The target is a putative restriction endonuclease domain-containing protein.

Target sequence: MSISHPITADQLWKTPRDGMRHELVRGELKIMSPAGSEHGAIIAEITAFLLPFVKSHKLGTVFGAETGFKIATDPDTVRAPDVAFVRRERIPQTGLPKAFWPGAPDLAVEVVSPGDTVDEVDEKVADWLGAGTKVVWIVKPKTRTVAVHFAPNAQTILTADEEIDGGELVPGFRCRVGDLFPQ

Starting binder sequence: MPHLTPGQRRAIRADLEALAAKYKGLTWEEVDEELDAILEKFGVDKADVDPKGTLDAPNAFFALREALS

The two are predicted to dock like this:
Amino acid sequence: MSISHPITADQLWKTPRDGMRHELVRGELKIMSPAGSEHGAIIAEITAFLLPFVKSHKLGTVFGAETGFKIATDPDTVRAPDVAFVRRERIPQTGLPKAFWPGAPDLAVEVVSPGDTVDEVDEKVADWLGAGTKVVWIVKPKTRTVAVHFAPNAQTILTADEEIDGGELVPGFRCRVGDLFPQ
Amino acid sequence: MPHLTPGQRRAIRADLEALAAKYKGLTWEEVDEELDAILEKFGVDKADVDPKGTLDAPNAFFALREALS
């Protein structure tokens, strides 16, 4: 049995692209196939609601899918959320870094795919919140709901007829949950 | 909850215990499918478990298990 060393975030950043999605979890590379059509369409809808509001109110930066966030070191963890938001106060005046974002986003959004296990999603929520993310949205296409997490073992479930409230992170943002899902 | 015979209650509890032992390694879709199969097998309406339709499959499964305990 060979002994392997943990992969670092720098090594992942320098890895040639192969058309797959990559994350680094405590030094171990995780490779995932491209997302499904419904998943991609929901991400586009979330971004279309969130991004214009955030820009017009100068609240920060919204990040699209496959943006790496380095949330732990030695061993390194780099997670790629489906959508993320970082508050304006955390954006360097010199602009966005070219590489992965150093640290956790203030908001992470994860859209559940048919292949995701219950444990895998629970682990993501715990990793985000443990790294300092303030709010995680778990978007569930099957039930057309959003679970809002402020703590690892607690959630508020919003139904299709209810609205997501941006709270203190995205003040004044409201979006009907049902509008996130394709017809 | 629907009225179930003592034998039906034992059988549905056994099925729920089997699902409980493995559900975290299943996808949401797989948990939902197994729960639906259990409900159909015993003639239990999903609306009796989740009348508001707000529970994902794992939470609906836990609600049913609690109601039968």
């Amino acid at each position: 049995m060979s002994i392997s060393h943990p992969i670092t975030a720098d090594q992942l950043w320098k890895t040639p692209r192969d058309g797959m999605r990559h994350e680094l979890v405590r030094g171990e590379l995780k490779i995932m196939s491209p997302a499904g059509s419904e998943h991609g369409a929901i991400i586009a809808e979330i971004t279309a609601f969130l991004l214009p509001f955030v820009k017009s109110h100068k609240l920060g930066t919204v990040f699209g899918a496959e943006t790496g966030f380095k949330i732990a070191t030695d061993p390194d963890t780099v997670r790629a959320p489906d959508v993320a938001f970082v508050r304006r106060e955390r954006i360097p005046q010199t602009g966005l870094p070219k590489a992965f974002w150093p640290g956790a986003p203030d908001l992470a959004v994860e859209v559940v795919s048919p292949g995701d296990t219950v444990d895998e999603v629970d682990e993501k929520v715990a990793d985000w919140l443990g790294a300092g993310t303030k709010v995680v949205w778990i978007v569930k296409p099957k039930t057309r709901t959003v679970a809002v997490h402020f703590a690892p073992n607690a959630q508020t479930i919003l139904t299709a007829d209810e609205e997501i409230d941006g709270g203190e992170l995205v003040p004044g943002f409201r979006c009907r949950v049902g509008d996130l899902f394709p017809q | 909850m629907p009225h179930l015979t003592p034998g039906q209650r034992r059988a549905i509890r056994a099925d729920l215990e089997a699902l409980a032992a493995k559900y975290k390694g299943l996808t949401w879709e797989e948990v939902d499918e197994e729960l639906d199969a259990i409900l159909e097998k015993f003639g239990v309406d999903k609306a009796d478990v989740d009348p508001k339709g707000t529970l994902d499959a794992p939470n609906a499964f836990f609600a049913l298990r609690e109601a039968l305990s």

All structures and binding effects described here are model predictions, and experiments might show otherwise.

## Variant 1: V31A/D32S

Two neighbors in helix 2 of the binder become smaller, and one loses its negative charge. Their original contacts are unknown because the starting design, the first incumbent, cannot be placed reliably on the target. The binder with V31A/D32S is predicted to roughly match the incumbent and is not kept. Its placement is also uncertain.

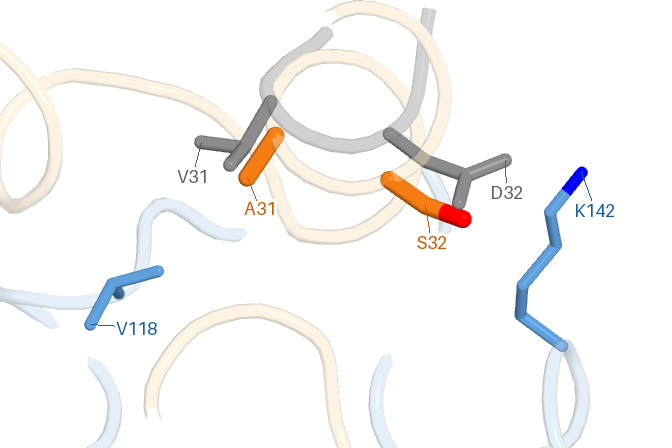
Binder mutations V31A/D32S, with old side chains in gray, new ones in orange and target V118 and K142 in blue. Dashes in these pictures mark polar contacts in a single prediction; the text counts only contacts that most of the models share.

## Variant 2: A21R/E29D

Binder A21 in helix 1 becomes arginine, and E29 in helix 2 becomes a shorter acid; neither has assignable contacts beforehand. When A21R/E29D is modeled, the stability of the complex is essentially unaffected, and the incumbent stays. D29 forms a salt bridge with target K142, to no evident benefit, while R21 finds no consistent partner.

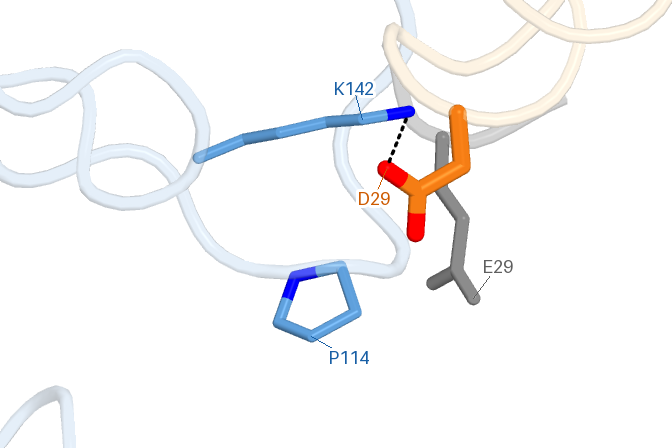
Binder mutation E29D with target P114 and K142.

## Variant 3: K24R

Arginine replaces binder K24, a helix 1 residue with undefined contacts. For the K24R variant, predicted affinity stays about level with the incumbent, which is retained. The positive charge is conserved, and the binding mode remains unresolved.

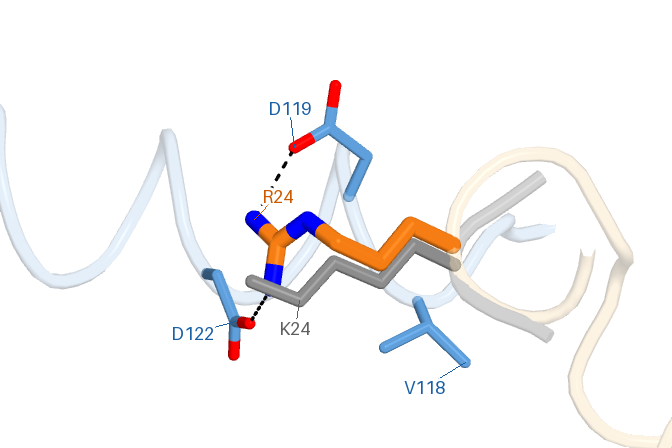
Binder mutation K24R with target V118, D119 and D122.

## Variant 4: L26F/L55M

Two binder loop leucines, neither with known partners, become an aromatic phenylalanine and a flexible methionine. The binder with L26F/L55M is computed to bind about as well as the incumbent and is set aside. Both positions remain hydrophobic, and no dependable orientation emerges.

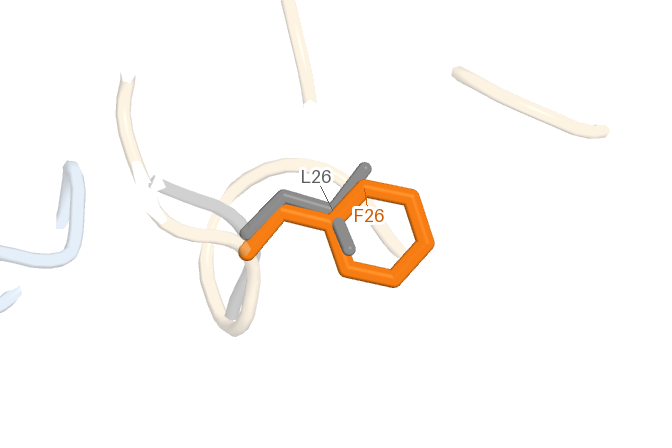
Binder mutation L26F, with no target residue close enough to draw.

## Variant 5: G25K/T27Y

Binder G25, at the end of helix 1, gains a cationic side chain, and T27 in the following loop becomes aromatic. Neither has defined contacts in the incumbent. Modeling G25K/T27Y leaves the complex about as stable as before, so the pair is dropped. The docking is too uncertain to interpret either mutation.

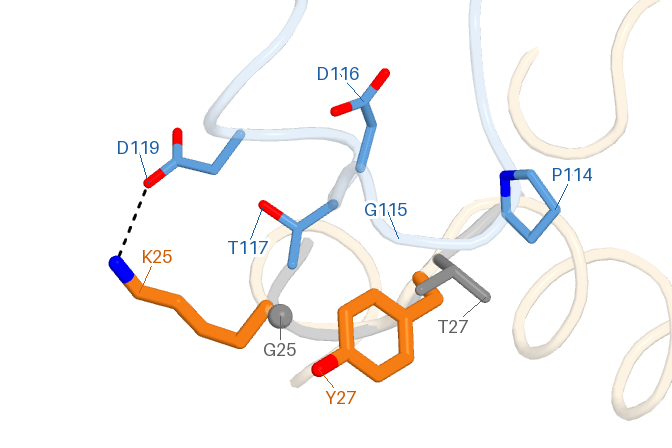
Binder mutations G25K/T27Y with target P114, G115, D116, T117 and D119.

## Variant 6: L26N

Binder loop residue L26, whose contacts are unresolved, becomes a polar asparagine. For this variant, predicted affinity falls relative to the incumbent, which stays. There are no reliable contacts to explain the loss, although the tolerance of phenylalanine in variant 4 suggests that the position prefers a hydrophobic side chain.

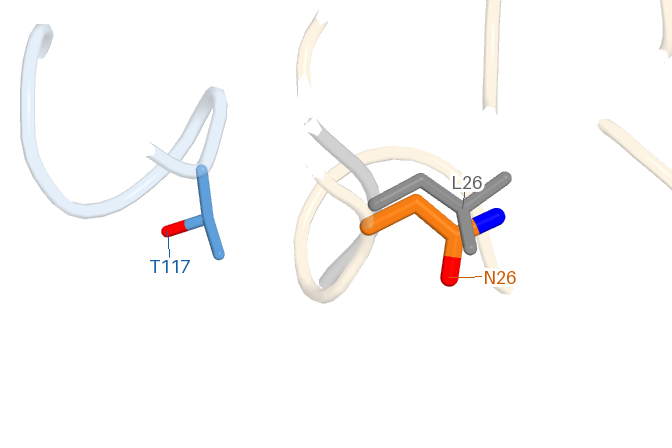
Binder mutation L26N with target T117.

## Variant 7: L55R

A charged arginine replaces binder L55, a loop residue without an established partner. The binder with L55R is predicted to be on a par with the incumbent and is not adopted. R55 makes no persistent contact with the target, which may explain why both arginine and the earlier methionine are tolerated.

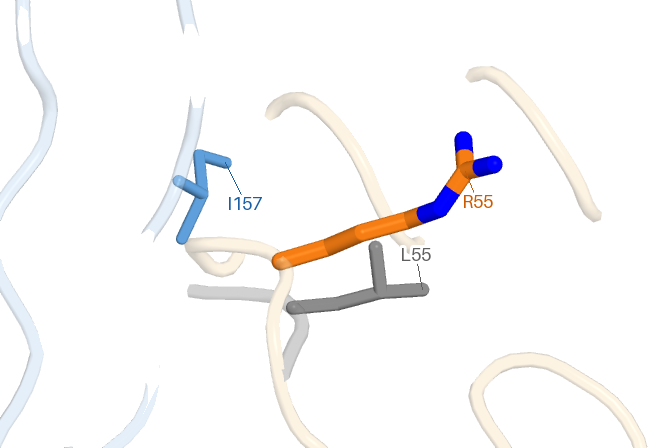
Binder mutation L55R with target I157.

## Variant 8: W28Y

Binder W28, at the start of helix 2 and with undetermined contacts, becomes tyrosine. When W28Y is modeled, the complex is greatly stabilized, and this variant becomes the incumbent.

The binder now adopts a defined position. Y28 rests against target V112, T117, V118 and V121, and its backbone hydrogen bonds to that of target D116. A single aromatic ring probably fits this largely nonpolar patch better than the bulkier indole, letting the two backbones meet.

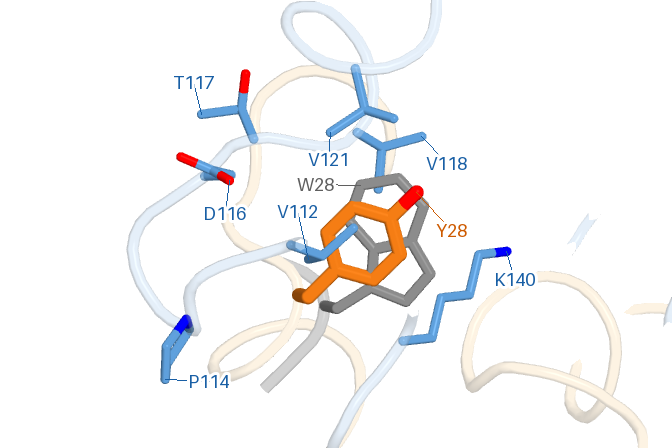
Binder mutation W28Y with target V112, P114, D116, T117, V118, V121 and K140.

## Variant 9: V31L

Binder V31 in helix 2, which only grazes target V118, is lengthened to leucine. For the V31L variant, predicted affinity rises, and the mutation joins W28Y in the incumbent.

L31 still only grazes V118, but contacts appear in binder helix 3: P58 lies against target V118, and N59 hydrogen bonds to target Q155. The benefit may therefore be indirect, with leucine's greater size or helix propensity adjusting how the binder sits.

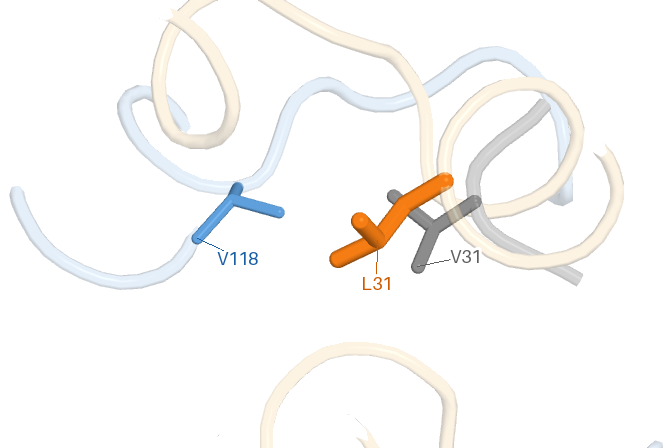
Binder mutation V31L with target V118.

## Variant 10: D32N

Binder D32 in helix 2, which forms a salt bridge with target K142, becomes its neutral amide counterpart. The binder with D32N approximately equals the incumbent in predicted binding and is not kept. N32 still lies against K142, suggesting that the charge pairing itself adds little.

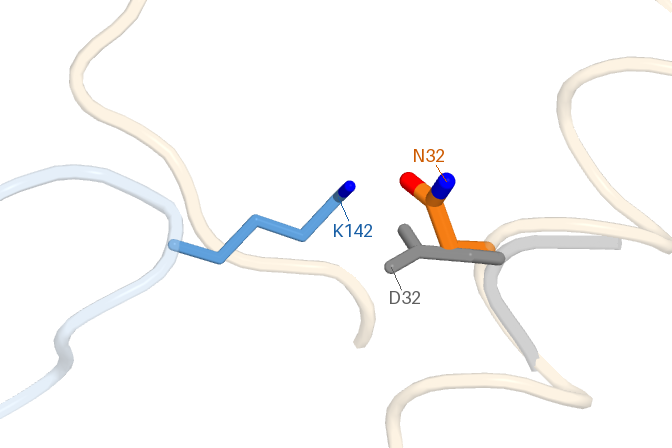
Binder mutation D32N with target K142.

## Variant 11: Y28V

Valine replaces binder Y28, which contacts target V112, T117, V118 and V121 and shares backbone hydrogen bonds with target P114 and D116. When Y28V is modeled, the complex is strongly destabilized, so Y28 is retained.

The binder no longer has a well-defined position. Valine is probably too short to span the patch, and its β-branching is less suited to a helix. Together with the tryptophan result, this points to a need for a particular size and shape beyond simple hydrophobicity.

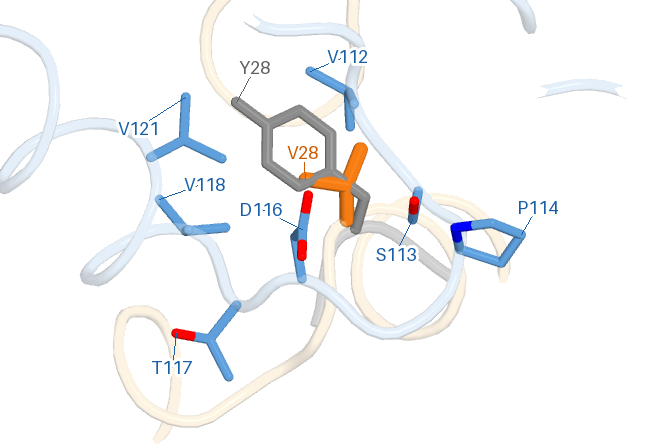
Binder mutation Y28V with target V112, S113, P114, D116, T117, V118 and V121.

## Variant 12: G25K/E29A

Binder G25, in marginal contact with target T117 and D119, becomes lysine. Binder E29, which lies against target P114 and shares a backbone hydrogen bond with it, becomes alanine. For the G25K/E29A variant, computed affinity rises, and both mutations are carried forward.

K25 forms a salt bridge with target D119, A29 keeps both interactions with P114, and binder D32 gains packing against target K142. Adding a base and removing an acid may suit a target surface bearing D116, D119 and D122, but neither mutation is tested alone. G25K brought no gain alongside T27Y in variant 5, so the background or the accompanying mutation appears to matter.

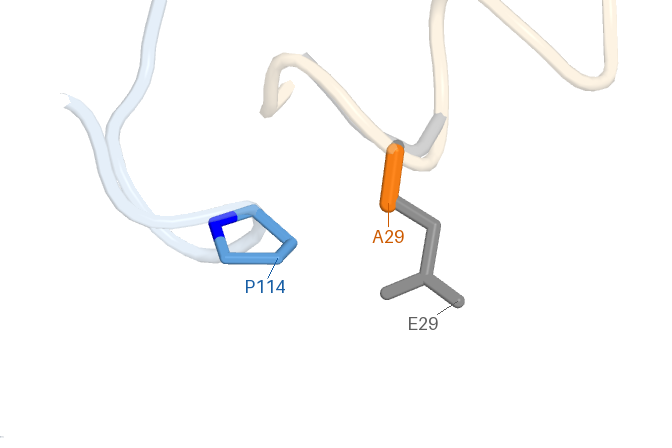
Binder mutation E29A with target P114.

## Variant 13: P2S

Binder P2, in the N-terminal loop and without lasting target contact, becomes serine. The binder with P2S is predicted to perform much like the incumbent, which stays. S2 is likewise unengaged, consistent with a position outside the interface.

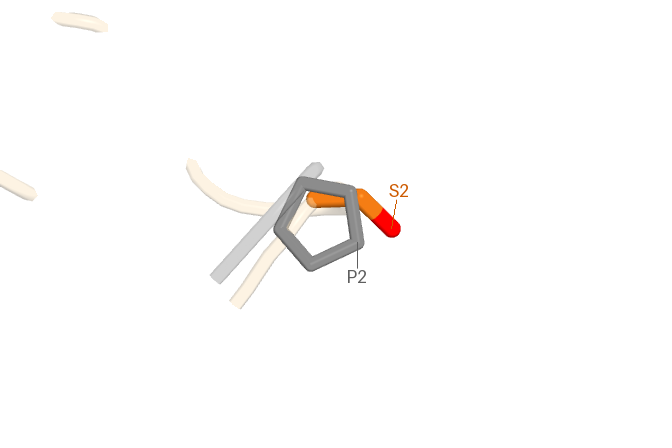
Binder mutation P2S, with no target residue near enough to show.

## Variant 14: D48E

Binder D48, a loop residue with no regular target partner, is extended by one methylene group. When D48E is modeled, the complex is largely unaffected, and the mutation is dropped. E48 keeps the charge and also makes no sustained contact.

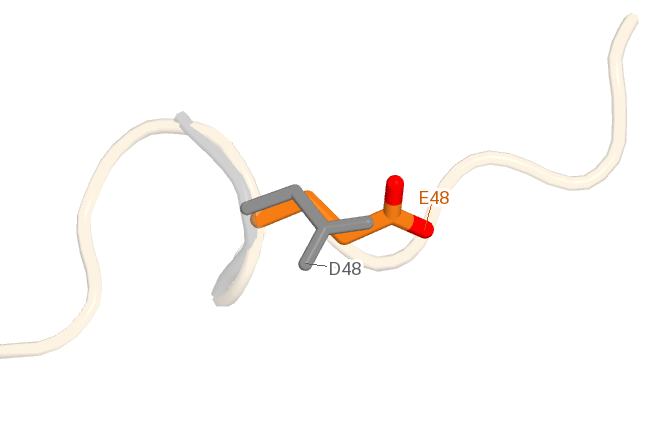
Binder mutation D48E, with no target residue within drawing range.

## Variant 15: K24L/D56Q

Two charged binder residues become neutral. K24 forms a salt bridge with target D122 and meets target D119 through packing and a backbone hydrogen bond. Loop residue D56 lies against target K140 and forms a salt bridge with it. For the K24L/D56Q variant, predicted affinity falls sharply, and the incumbent stands.

L24 keeps the D119 interactions and touches target V118, while Q56 lies against target K142. Both salt bridges disappear, as does the packing of binder Y28 against target P114. The lost charge pairs are a plausible cause, though their contributions cannot be separated here.

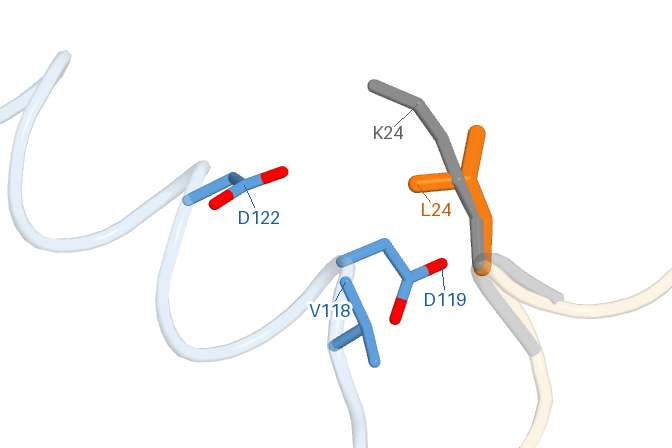
Binder mutation K24L with target V118, D119 and D122.

## Variant 16: A21E/T54V

Binder A21, which has no stable target contact, becomes glutamate, and loop residue T54, which rests against target T145 and T159, becomes valine. The binder with A21E/T54V roughly matches the incumbent in the predictions and is not kept. E21 remains unengaged, and the similarly shaped V54 preserves both contacts, so the T54 hydroxyl seems dispensable.

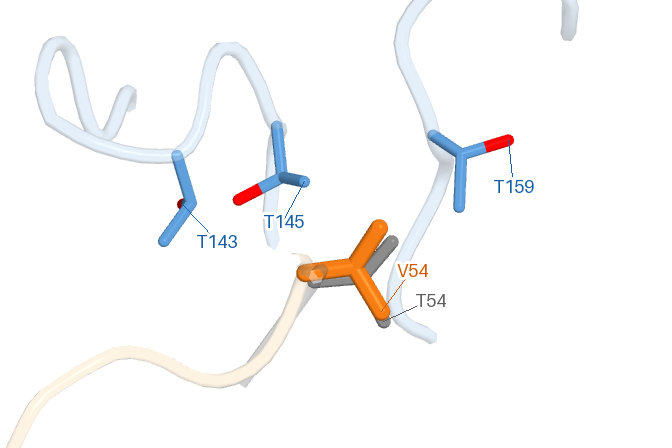
Binder mutation T54V with target T143, T145 and T159.

## Variant 17: K25R

Arginine replaces binder K25, the salt bridge partner of target D119. When K25R is modeled, the stability of the complex changes little, and K25 stays.

R25 only brushes target T117 and D119, and binder Y28 loses its packing against target P114. Neither that packing nor a defined salt bridge at position 25 appears essential, although a nearby positive charge may still help.

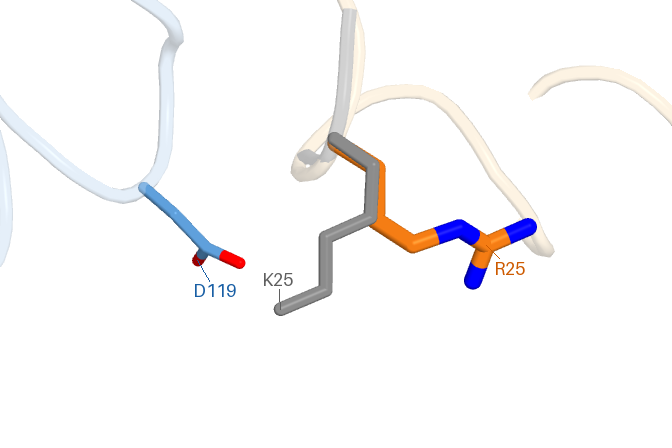
Binder mutation K25R with target D119.

## Variant 18: D56F

Binder D56, which packs and pairs its charge with target K140, becomes phenylalanine. For the D56F variant, predicted affinity falls far below that of the incumbent, and the mutation is rejected.

F56 finds no steady partner. Binder Y28 and P58 also lose their packing against target P114 and V118, respectively, and binder N59 loses its hydrogen bond to target Q155. The D56 salt bridge probably holds this loop and helix 3 in place, which would also fit variant 15, although the bulk of phenylalanine may add its own penalty.

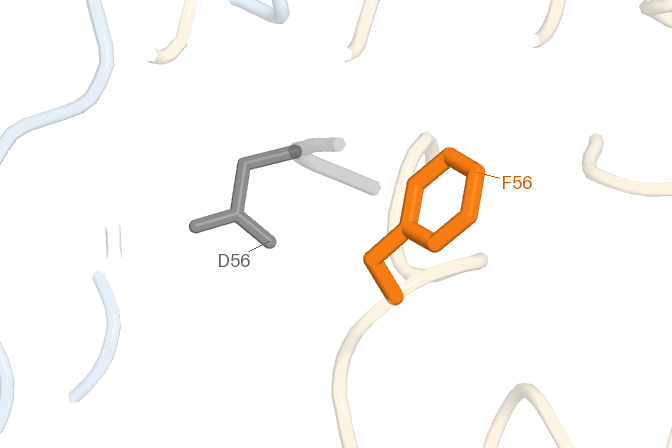
Binder mutation D56F, with the old binder overlaid on the new pose and no target residue close enough to draw.

## Final design and target preferences

The best design is variant 12, which carries G25K/W28Y/E29A/V31L. It is predicted to bind far better than the starting design, with a confidently modeled interface.

Final binder sequence: MPHLTPGQRRAIRADLEALAAKYKKLTYAELDEELDAILEKFGVDKADVDPKGTLDAPNAFFALREALS

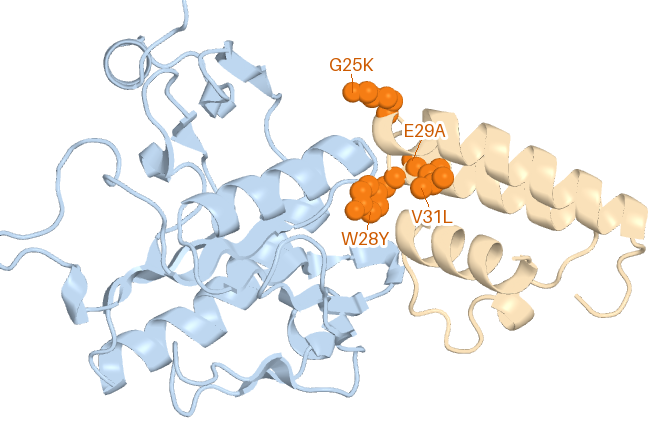
The final complex, with the target in pale blue, the binder in pale orange and side chains that differ from the start as orange spheres.

The predictions chiefly favor tyrosine at binder position 28, seated against target V112, P114, D116, T117, V118 and V121. Around it, the backbones of binder K24, L26, Y28 and A29 hydrogen bond to the target backbone between P114 and D119, and binder T27 adds a hydrogen bond to P114. Binder Y23 and P58 also cover target V118. Leucine is preferred to valine at position 31, possibly because it helps helix 3 engage.

The predictions also favor aspartate at binder position 56, opposite target K140. Lysines at 24 and 25, facing target D122 and D119, and alanine at 29 are supported less directly, through paired mutations. There is more latitude at positions 32 and 54, where asparagine and valine respectively preserve contact, and arginine is tolerated at 25.

The choices to avoid in the binder, according to these models, are tryptophan or valine at 28, phenylalanine at 56, and joint removal of the charges at 24 and 56. A polar asparagine at 26 is also disfavored, at least in the starting background.